# Editing a nanobody against a DUF6894 protein from Bosea

The surface covered by this nanobody, on a DUF6894 domain-containing protein from Bosea, had two parts: strands bearing hydrophobic side chains, and a neighbouring helical face rich in acidic ones. No laboratory measurements were made; every structure and outcome here was computed.

Target sequence: MPRYRFITNNGGDHAVEIECQDDKVAREEARKAFAEAAHDALVDADDFEMTMTVEAKGKVIYRARFSFDGGDVN

Starting nanobody: QVQLVESGGALVQPGGSLRLSCAASGFSVSAFRPRWYRQAPGKEREWVAGMRIFSGSTSYEDSVKGRFTISRDDARNTVYLQMNSLKPEDTAVYYCNVRFIRDYWGQGTQVTVSS

Here is the predicted structure of the unmutated complex.
Amino acid sequence: MPRYRFITNNGGDHAVEIECQDDKVAREEARKAFAEAAHDALVDADDFEMTMTVEAKGKVIYRARFSFDGGDVN
Amino acid sequence: QVQLVESGGALVQPGGSLRLSCAASGFSVSAFRPRWYRQAPGKEREWVAGMRIFSGSTSYEDSVKGRFTISRDDARNTVYLQMNSLKPEDTAVYYCNVRFIRDYWGQGTQVTVSS
């Protein structure tokens, strides 16, 4: 199975390599993991920015960014 | 390669203290929510403590609140669980965990609290 590099900056720059059946599966896995991370961040913090990048053989095939700026209004 | 290795488990008397360590490699502990779980014989693995990424706030299962403290040392890339006022019901294999695309678990470290 092809190997994909999943790169995230959800508190720091980190990457893992994982085998997925194809590009479609890799994008779906990345989106699901990114949604879970965003949910955790939203319940924890009012200000953050997160990114997810998926690479196949050194080529970017998927990129997502999520930013949130919340807070109490007085 | 993401890897977690727990250590520090021991046999201890009730009322005693232990500090567990979880050494991480292949990623930074600051990037993913570290969690501690435990599993007693014949029971399901249960969540014990967690730390959030951005605020660093901690949370605990009710039975350990006030006795256990999760912390991390970013320079050593290590997560800790300080366990005080240990009780026989705290006897279990303790696991550290992070999740990124997949769940990553250590091998576990045995804590036994007994007279």

Numbering runs sequentially along each chain, without an antibody scheme. At the start, the binder's CDR3 lay on the strands around target F6 and V16, CDR1 met target H14, and CDR2 reached target D44 on the helix. Each round edited the best binder so far, called the reference.

## Round 1: S28T and S30G

In CDR1, S28 grazed target H14, while S30 had no lasting contact. Replacing them with threonine and glycine likely left complex formation about unaffected. T28 packed on target H14 and G30 stayed free, but binder F54 lost target N10, perhaps offsetting any gain. The reference stayed.

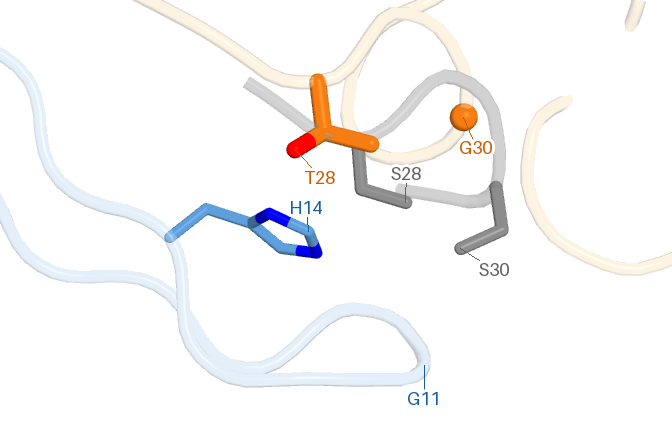
S28T and S30G near target G11 and H14, with old side chains gray, new ones orange and target residues blue. Here and below, any dashes link polar atoms that lie close in one sampled model; the description keeps to bonds found in a majority of the models.

## Round 2: F27N and F54Y

F27 in CDR1 made no steady contact, and F54 in CDR2 rested on target N10 and A41. With F27N and F54Y, the binder was predicted to hold the target more firmly. N27 hydrogen-bonded to the backbone of target A15, and Y54 added target M50. Binder R33 and I101 also gained target E36 and A33, respectively. Either edit could have helped, and both entered the reference.

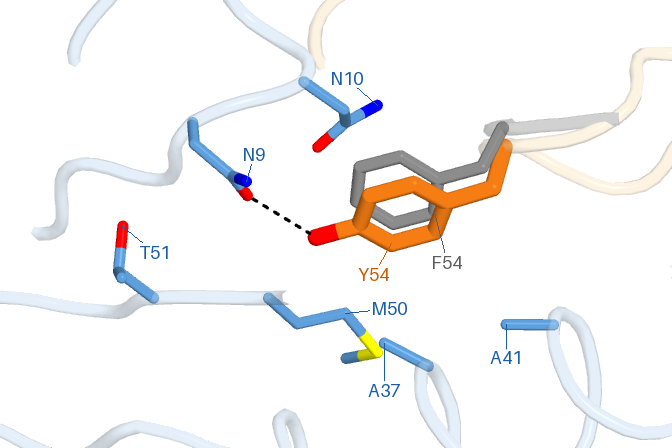
F54Y near target N10, A41 and M50, with the old binder laid onto the new pose.

## Round 3: F32Y, R52D, Y54N and Y104W

Binder F32 lay on target V16, R52 on target D40 and V43, and Y54 on target N10, A41 and M50. Y104 brushed target V16 and I18. When the four edits went in, predicted affinity fell sharply, and no reliable pose emerged. Aspartate facing an acidic helix was a plausible culprit, though untested alone. The edits were discarded.

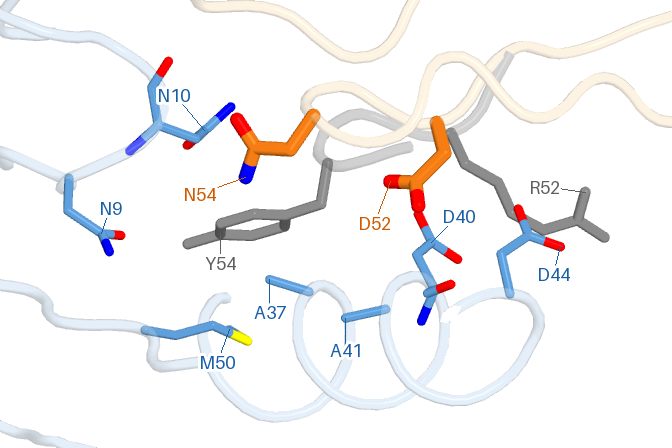
Y54N and R52D near target N10, D40 and D44, with the variant laid onto the earlier design's pose.

## Round 4: S30G

Binder S30 now lightly touched target H14. After S30G alone, the binder showed a predicted loss in affinity relative to the reference. The glycine backbone hydrogen-bonded to target H14, but the contacts gained in round 2 with target A15, E36 and A33 disappeared. A more flexible CDR1 may have settled differently here. Serine stayed.

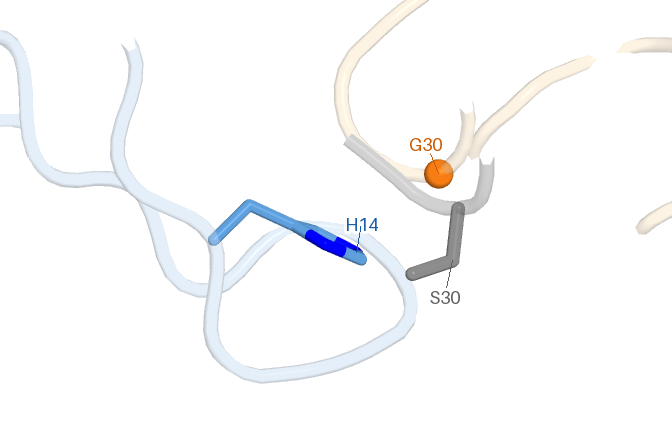
S30G beside target H14.

## Round 5: F100Y

F100 in CDR3 sat on target F6, T8, V16 and M52. The binder was changed by F100Y, and the predicted result was impaired binding, with no dependable pose. In this arrangement, the largely hydrophobic site may have had no good place for a hydroxyl. Phenylalanine was retained.

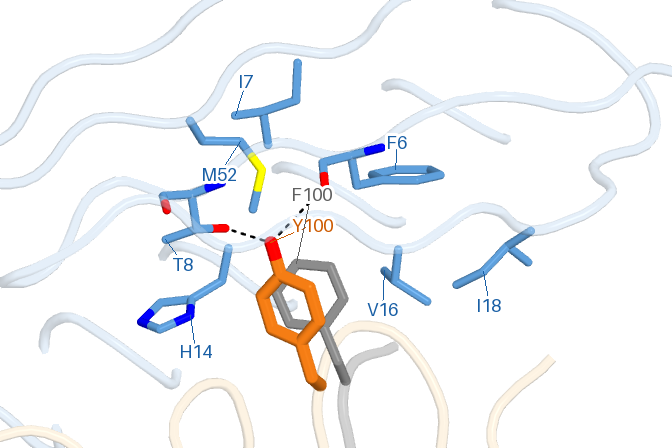
F100Y among target F6, T8, V16 and M52.

## Round 6: A31R and S57G

A31 in CDR1 packed against target H14, and S57 in CDR2 hydrogen-bonded to target D44. Under A31R and S57G, the modelled interface became much weaker, and the binder could not be placed with confidence. Arginine may have crowded the strand, while glycine removed a bonding hydroxyl. Neither was kept.

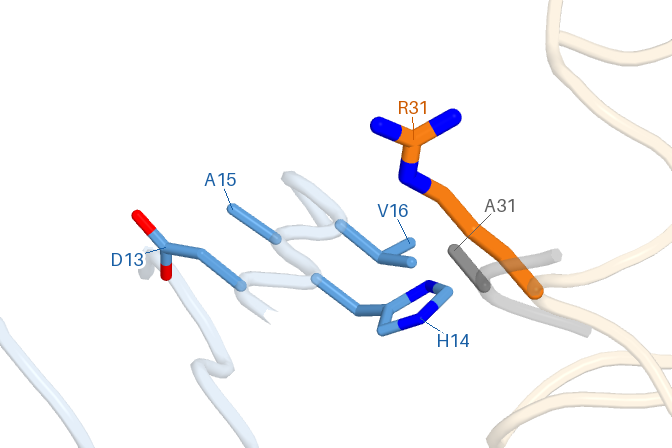
A31R near target D13, H14, A15 and V16.

## Round 7: N27F, R33K and Y54G

Binder N27 bonded to the backbone of target A15, R33 paired with target E36 and D40, and Y54 covered target N10, A41 and M50. The three edits likely disfavored complex formation. K33 preserved the salt bridges, but F27 only skimmed target V16, G54 lost contact, and binder R102 let go of target E29. Losing the ring's packing and the backbone bond probably contributed. The reference stood.

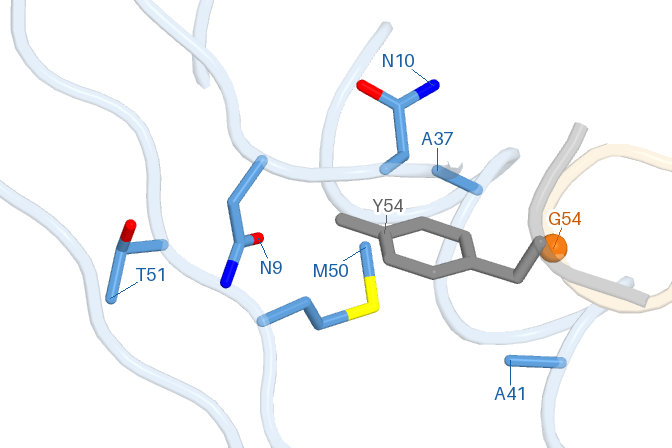
Y54G near target N10, A41 and M50.

## Round 8: I53R

I53 in CDR2 leaned on target N10. With I53R, the binder was predicted to hold the target far less firmly. No trustworthy pose was available to explain why, although the surrounding loops may have left a long, charged side chain poorly placed. Isoleucine remained.

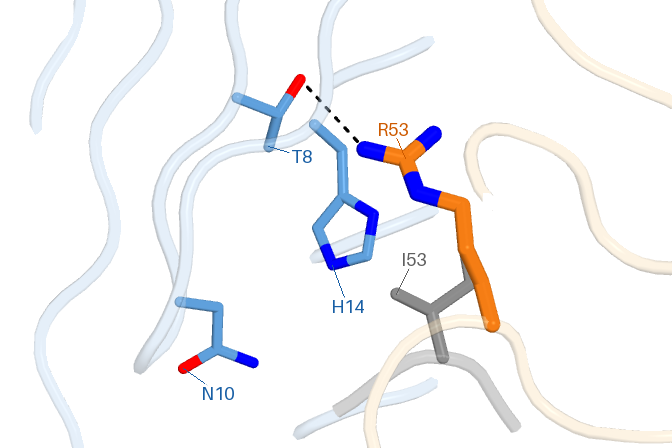
I53R near target T8, N10 and H14.

## Round 9: S30G, R33K, I53R and Y104W

Binder S30 grazed target H14, R33 bridged to target E36 and D40, I53 met target N10, and Y104 brushed target V16 and I18. When these edits went in together, predicted affinity rose.

R53 packed on target T8 and hydrogen-bonded to it. G30, K33 and W104 made only light contacts, and binder R99 lost its salt bridge to target E36, so the contacts did not readily explain the gain. S30G and I53R had each scored poorly alone, suggesting that their effects depended on other residues. All four edits were carried forward.

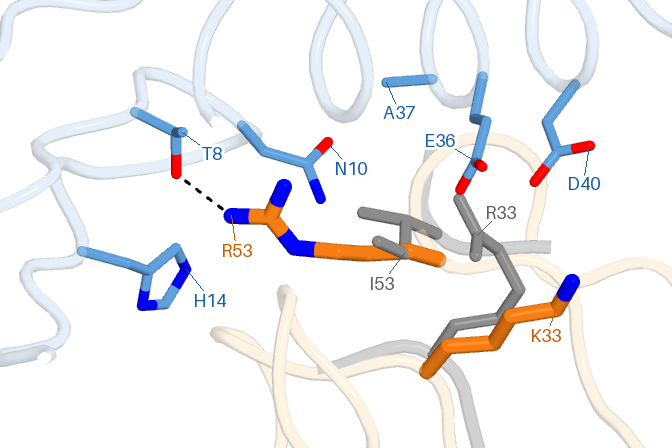
I53R and R33K near target T8, N10, E36 and D40.

## Round 10: R52H, R53I, S55D and F100Y

In CDR2, R52 formed a salt bridge with target D40, while R53 and S55 hydrogen-bonded to target T8 and D44, respectively. Binder F100 covered the hydrophobic strand patch. After the four edits, the binder showed a large predicted loss in affinity and had no reliable pose. Removing two arginines and adding an aspartate probably mismatched the acidic helix, though F100Y may also have contributed. None was adopted.

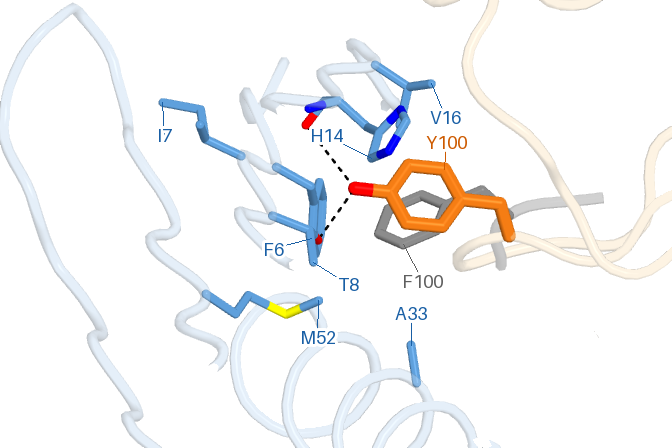
F100Y near target F6, T8, V16 and M52.

## Round 11: R52N and Y54R

Binder R52 lay against target D40 and V43, and Y54 against target N10, A37 and M50. Changing them to asparagine and arginine was predicted to impair binding. N52 only brushed target D40 and D44, while R54 hydrogen-bonded to target N10 and packed there and on target A41. These contacts apparently could not replace the salt bridge to target D40 and the aromatic ring. The reference was unchanged.

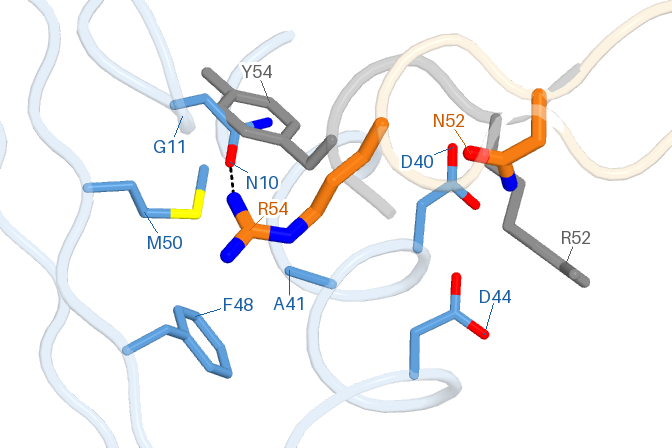
Y54R and R52N near target N10, D40, A41 and D44.

## Round 12: F100Y

In the current reference, F100 packed on target F6, T8, V16, I18 and M52. Under F100Y alone, the modelled interface became much weaker. Y100 hydrogen-bonded to target T8, and binder R99 regained target E36, but the ring kept its packing only on target V16 and M52. The new bond seemingly came at too high a cost in hydrophobic contact. F100 stayed.

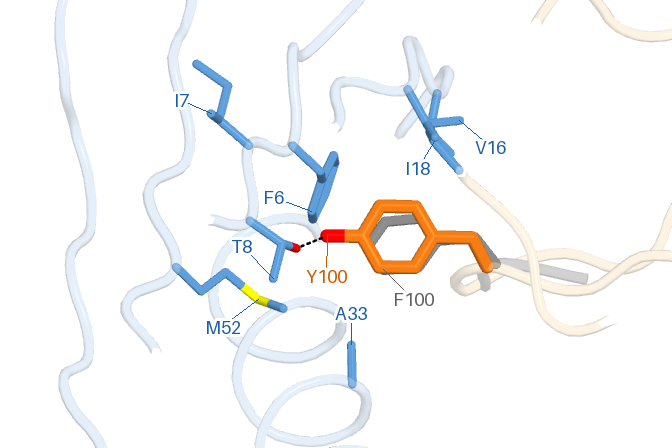
F100Y near target F6, T8, I18 and M52.

## Round 13: V29L, F32S and F100Y

In CDR1, V29 had no steady contact and F32 rested on target V16, which binder F100 also covered. Together, V29L, F32S and F100Y likely favored complex formation.

Neither L29 nor S32 held on to the target. Y100 shifted to lie on target T8, H14, A15 and V16, hydrogen-bonding to target T8 and the H14 backbone. Binder S28 bonded to target H14 and R53 paired with target E36, although Y54 lost target N10 and I101 lost target E29. Since F100Y alone had just been unfavorable, the CDR1 edits probably enabled this placement, perhaps because the smaller S32 made room. All three joined the reference.

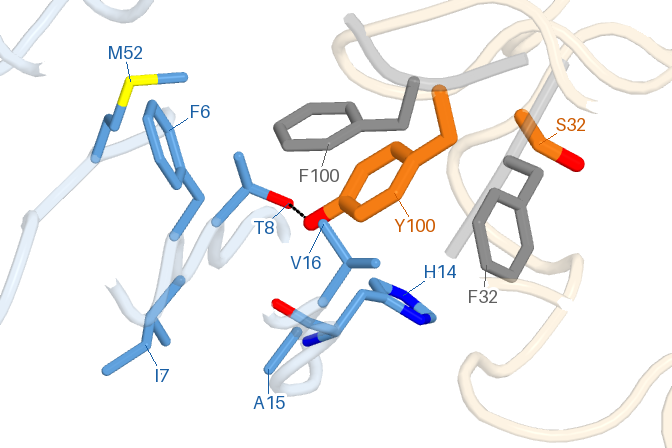
F100Y and F32S near target T8, H14, A15 and V16.

## Round 14: N27D, G30A, R53Y and I101F

Binder N27 and G30 both skimmed target H14, R53 bridged to target E36 and D40, and I101 packed on target F6, V16, I18 and A33. With the four edits, the binder was predicted to hold the target much less firmly.

D27 bonded to the backbone of target E17, A30 changed little, and F101 spread onto target E29, A30 and M52. Y53 packed on the helix but could not form salt bridges, and binder S55 lost a backbone bond to target D44. Broader packing may not have repaid the poorer charge match. The set was dropped.

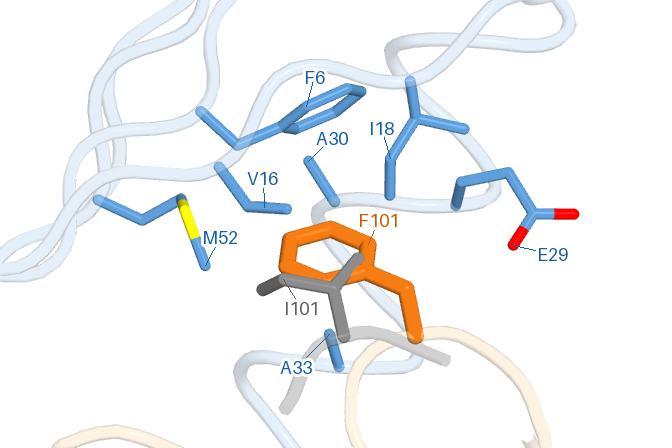
I101F among target F6, V16, I18, E29, A33 and M52.

## Round 15: R52Y, Y54F and W104R

Binder R52 now paired with target D44, Y54 lay on target D40, A41 and F48, and W104 covered target V16 and I18. When the three edits went in, predicted affinity fell steeply, leaving no credible pose. Removing a positive charge from the acidic face and placing one on the hydrophobic strand could each have hurt. The reference stood.

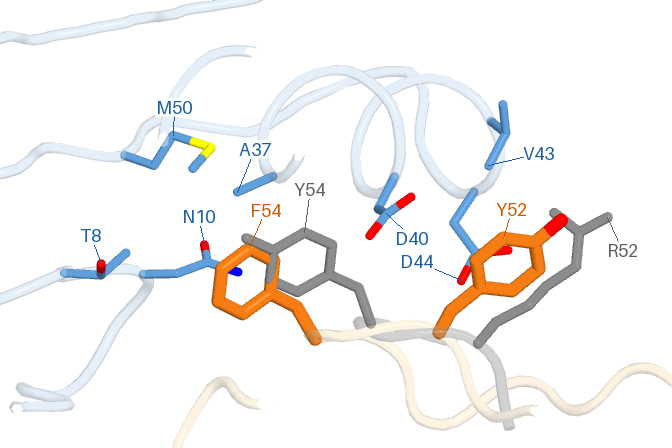
Y54F and R52Y near target A37, D40, V43 and D44.

## Round 16: S28T

S28 in CDR1 hydrogen-bonded to target H14. After S28T, the binder showed a predicted gain in affinity. T28 merely brushed target H14 and A15, but binder N27 bonded to the backbone of target D13 and R53 packed on target A37. The benefit was probably indirect, and specific to the remodelled loop, since round 1 had shown none from S28T paired with S30G. The edit was kept.

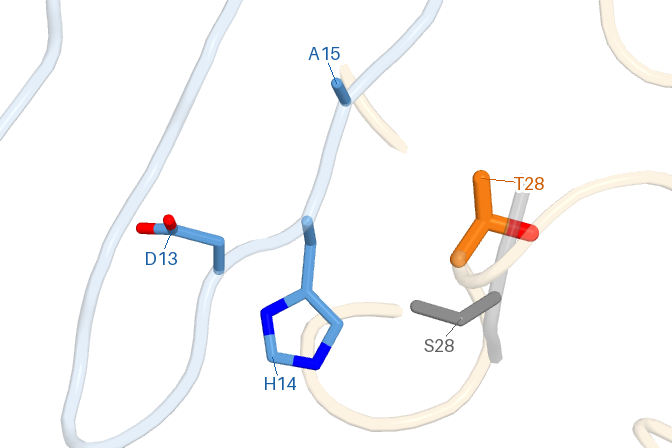
S28T beside target D13, H14 and A15.

## What the predictions favor

The round 16 design was the best overall, with a confidently modelled interface and predicted binding far better than at the start. It carried F27N, S28T, V29L, S30G, F32S, R33K, I53R, F54Y, F100Y and Y104W.

Final nanobody: QVQLVESGGALVQPGGSLRLSCAASGNTLGASKPRWYRQAPGKEREWVAGMRRYSGSTSYEDSVKGRFTISRDDARNTVYLQMNSLKPEDTAVYYCNVRYIRDWWGQGTQVTVSS

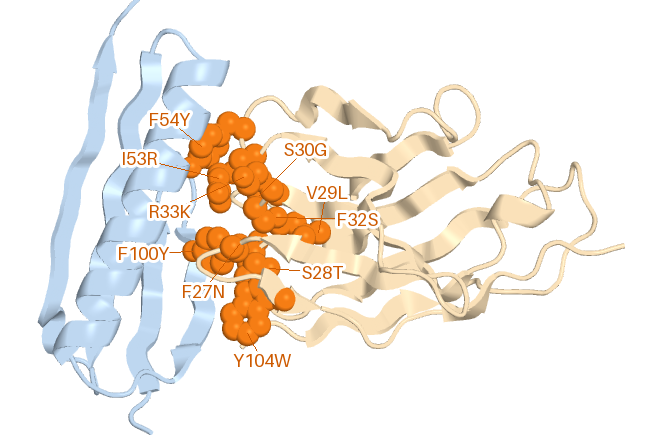
The whole final complex, with the target pale blue, the binder pale orange and side chains that differ from the start as orange spheres.

Along the helices, the predictions favored positive charge: binder K33, R53 and R99 at target E36, the first two also at D40, R52 at target D44, and R102 at target E29. They also favored an aromatic ring at binder position 54 and a hydrogen-bonding serine at 55.

On the strands, they favored hydrophobic I101 and W104 over target V16 and I18, a small A31 against target H14, and polar N27 reaching the backbone. Position 100 suited an aromatic ring, with tyrosine preferred only alongside the CDR1 edits V29L and F32S.

The predictions argued against acidic residues in CDR2, replacing R52, removing the ring at 54, and arginine at 31 or 104, though each was tried only with other edits. They also cautioned against transferring an edit without its context: G30, R53 and Y100 were each unfavorable alone, yet all belonged to the best design.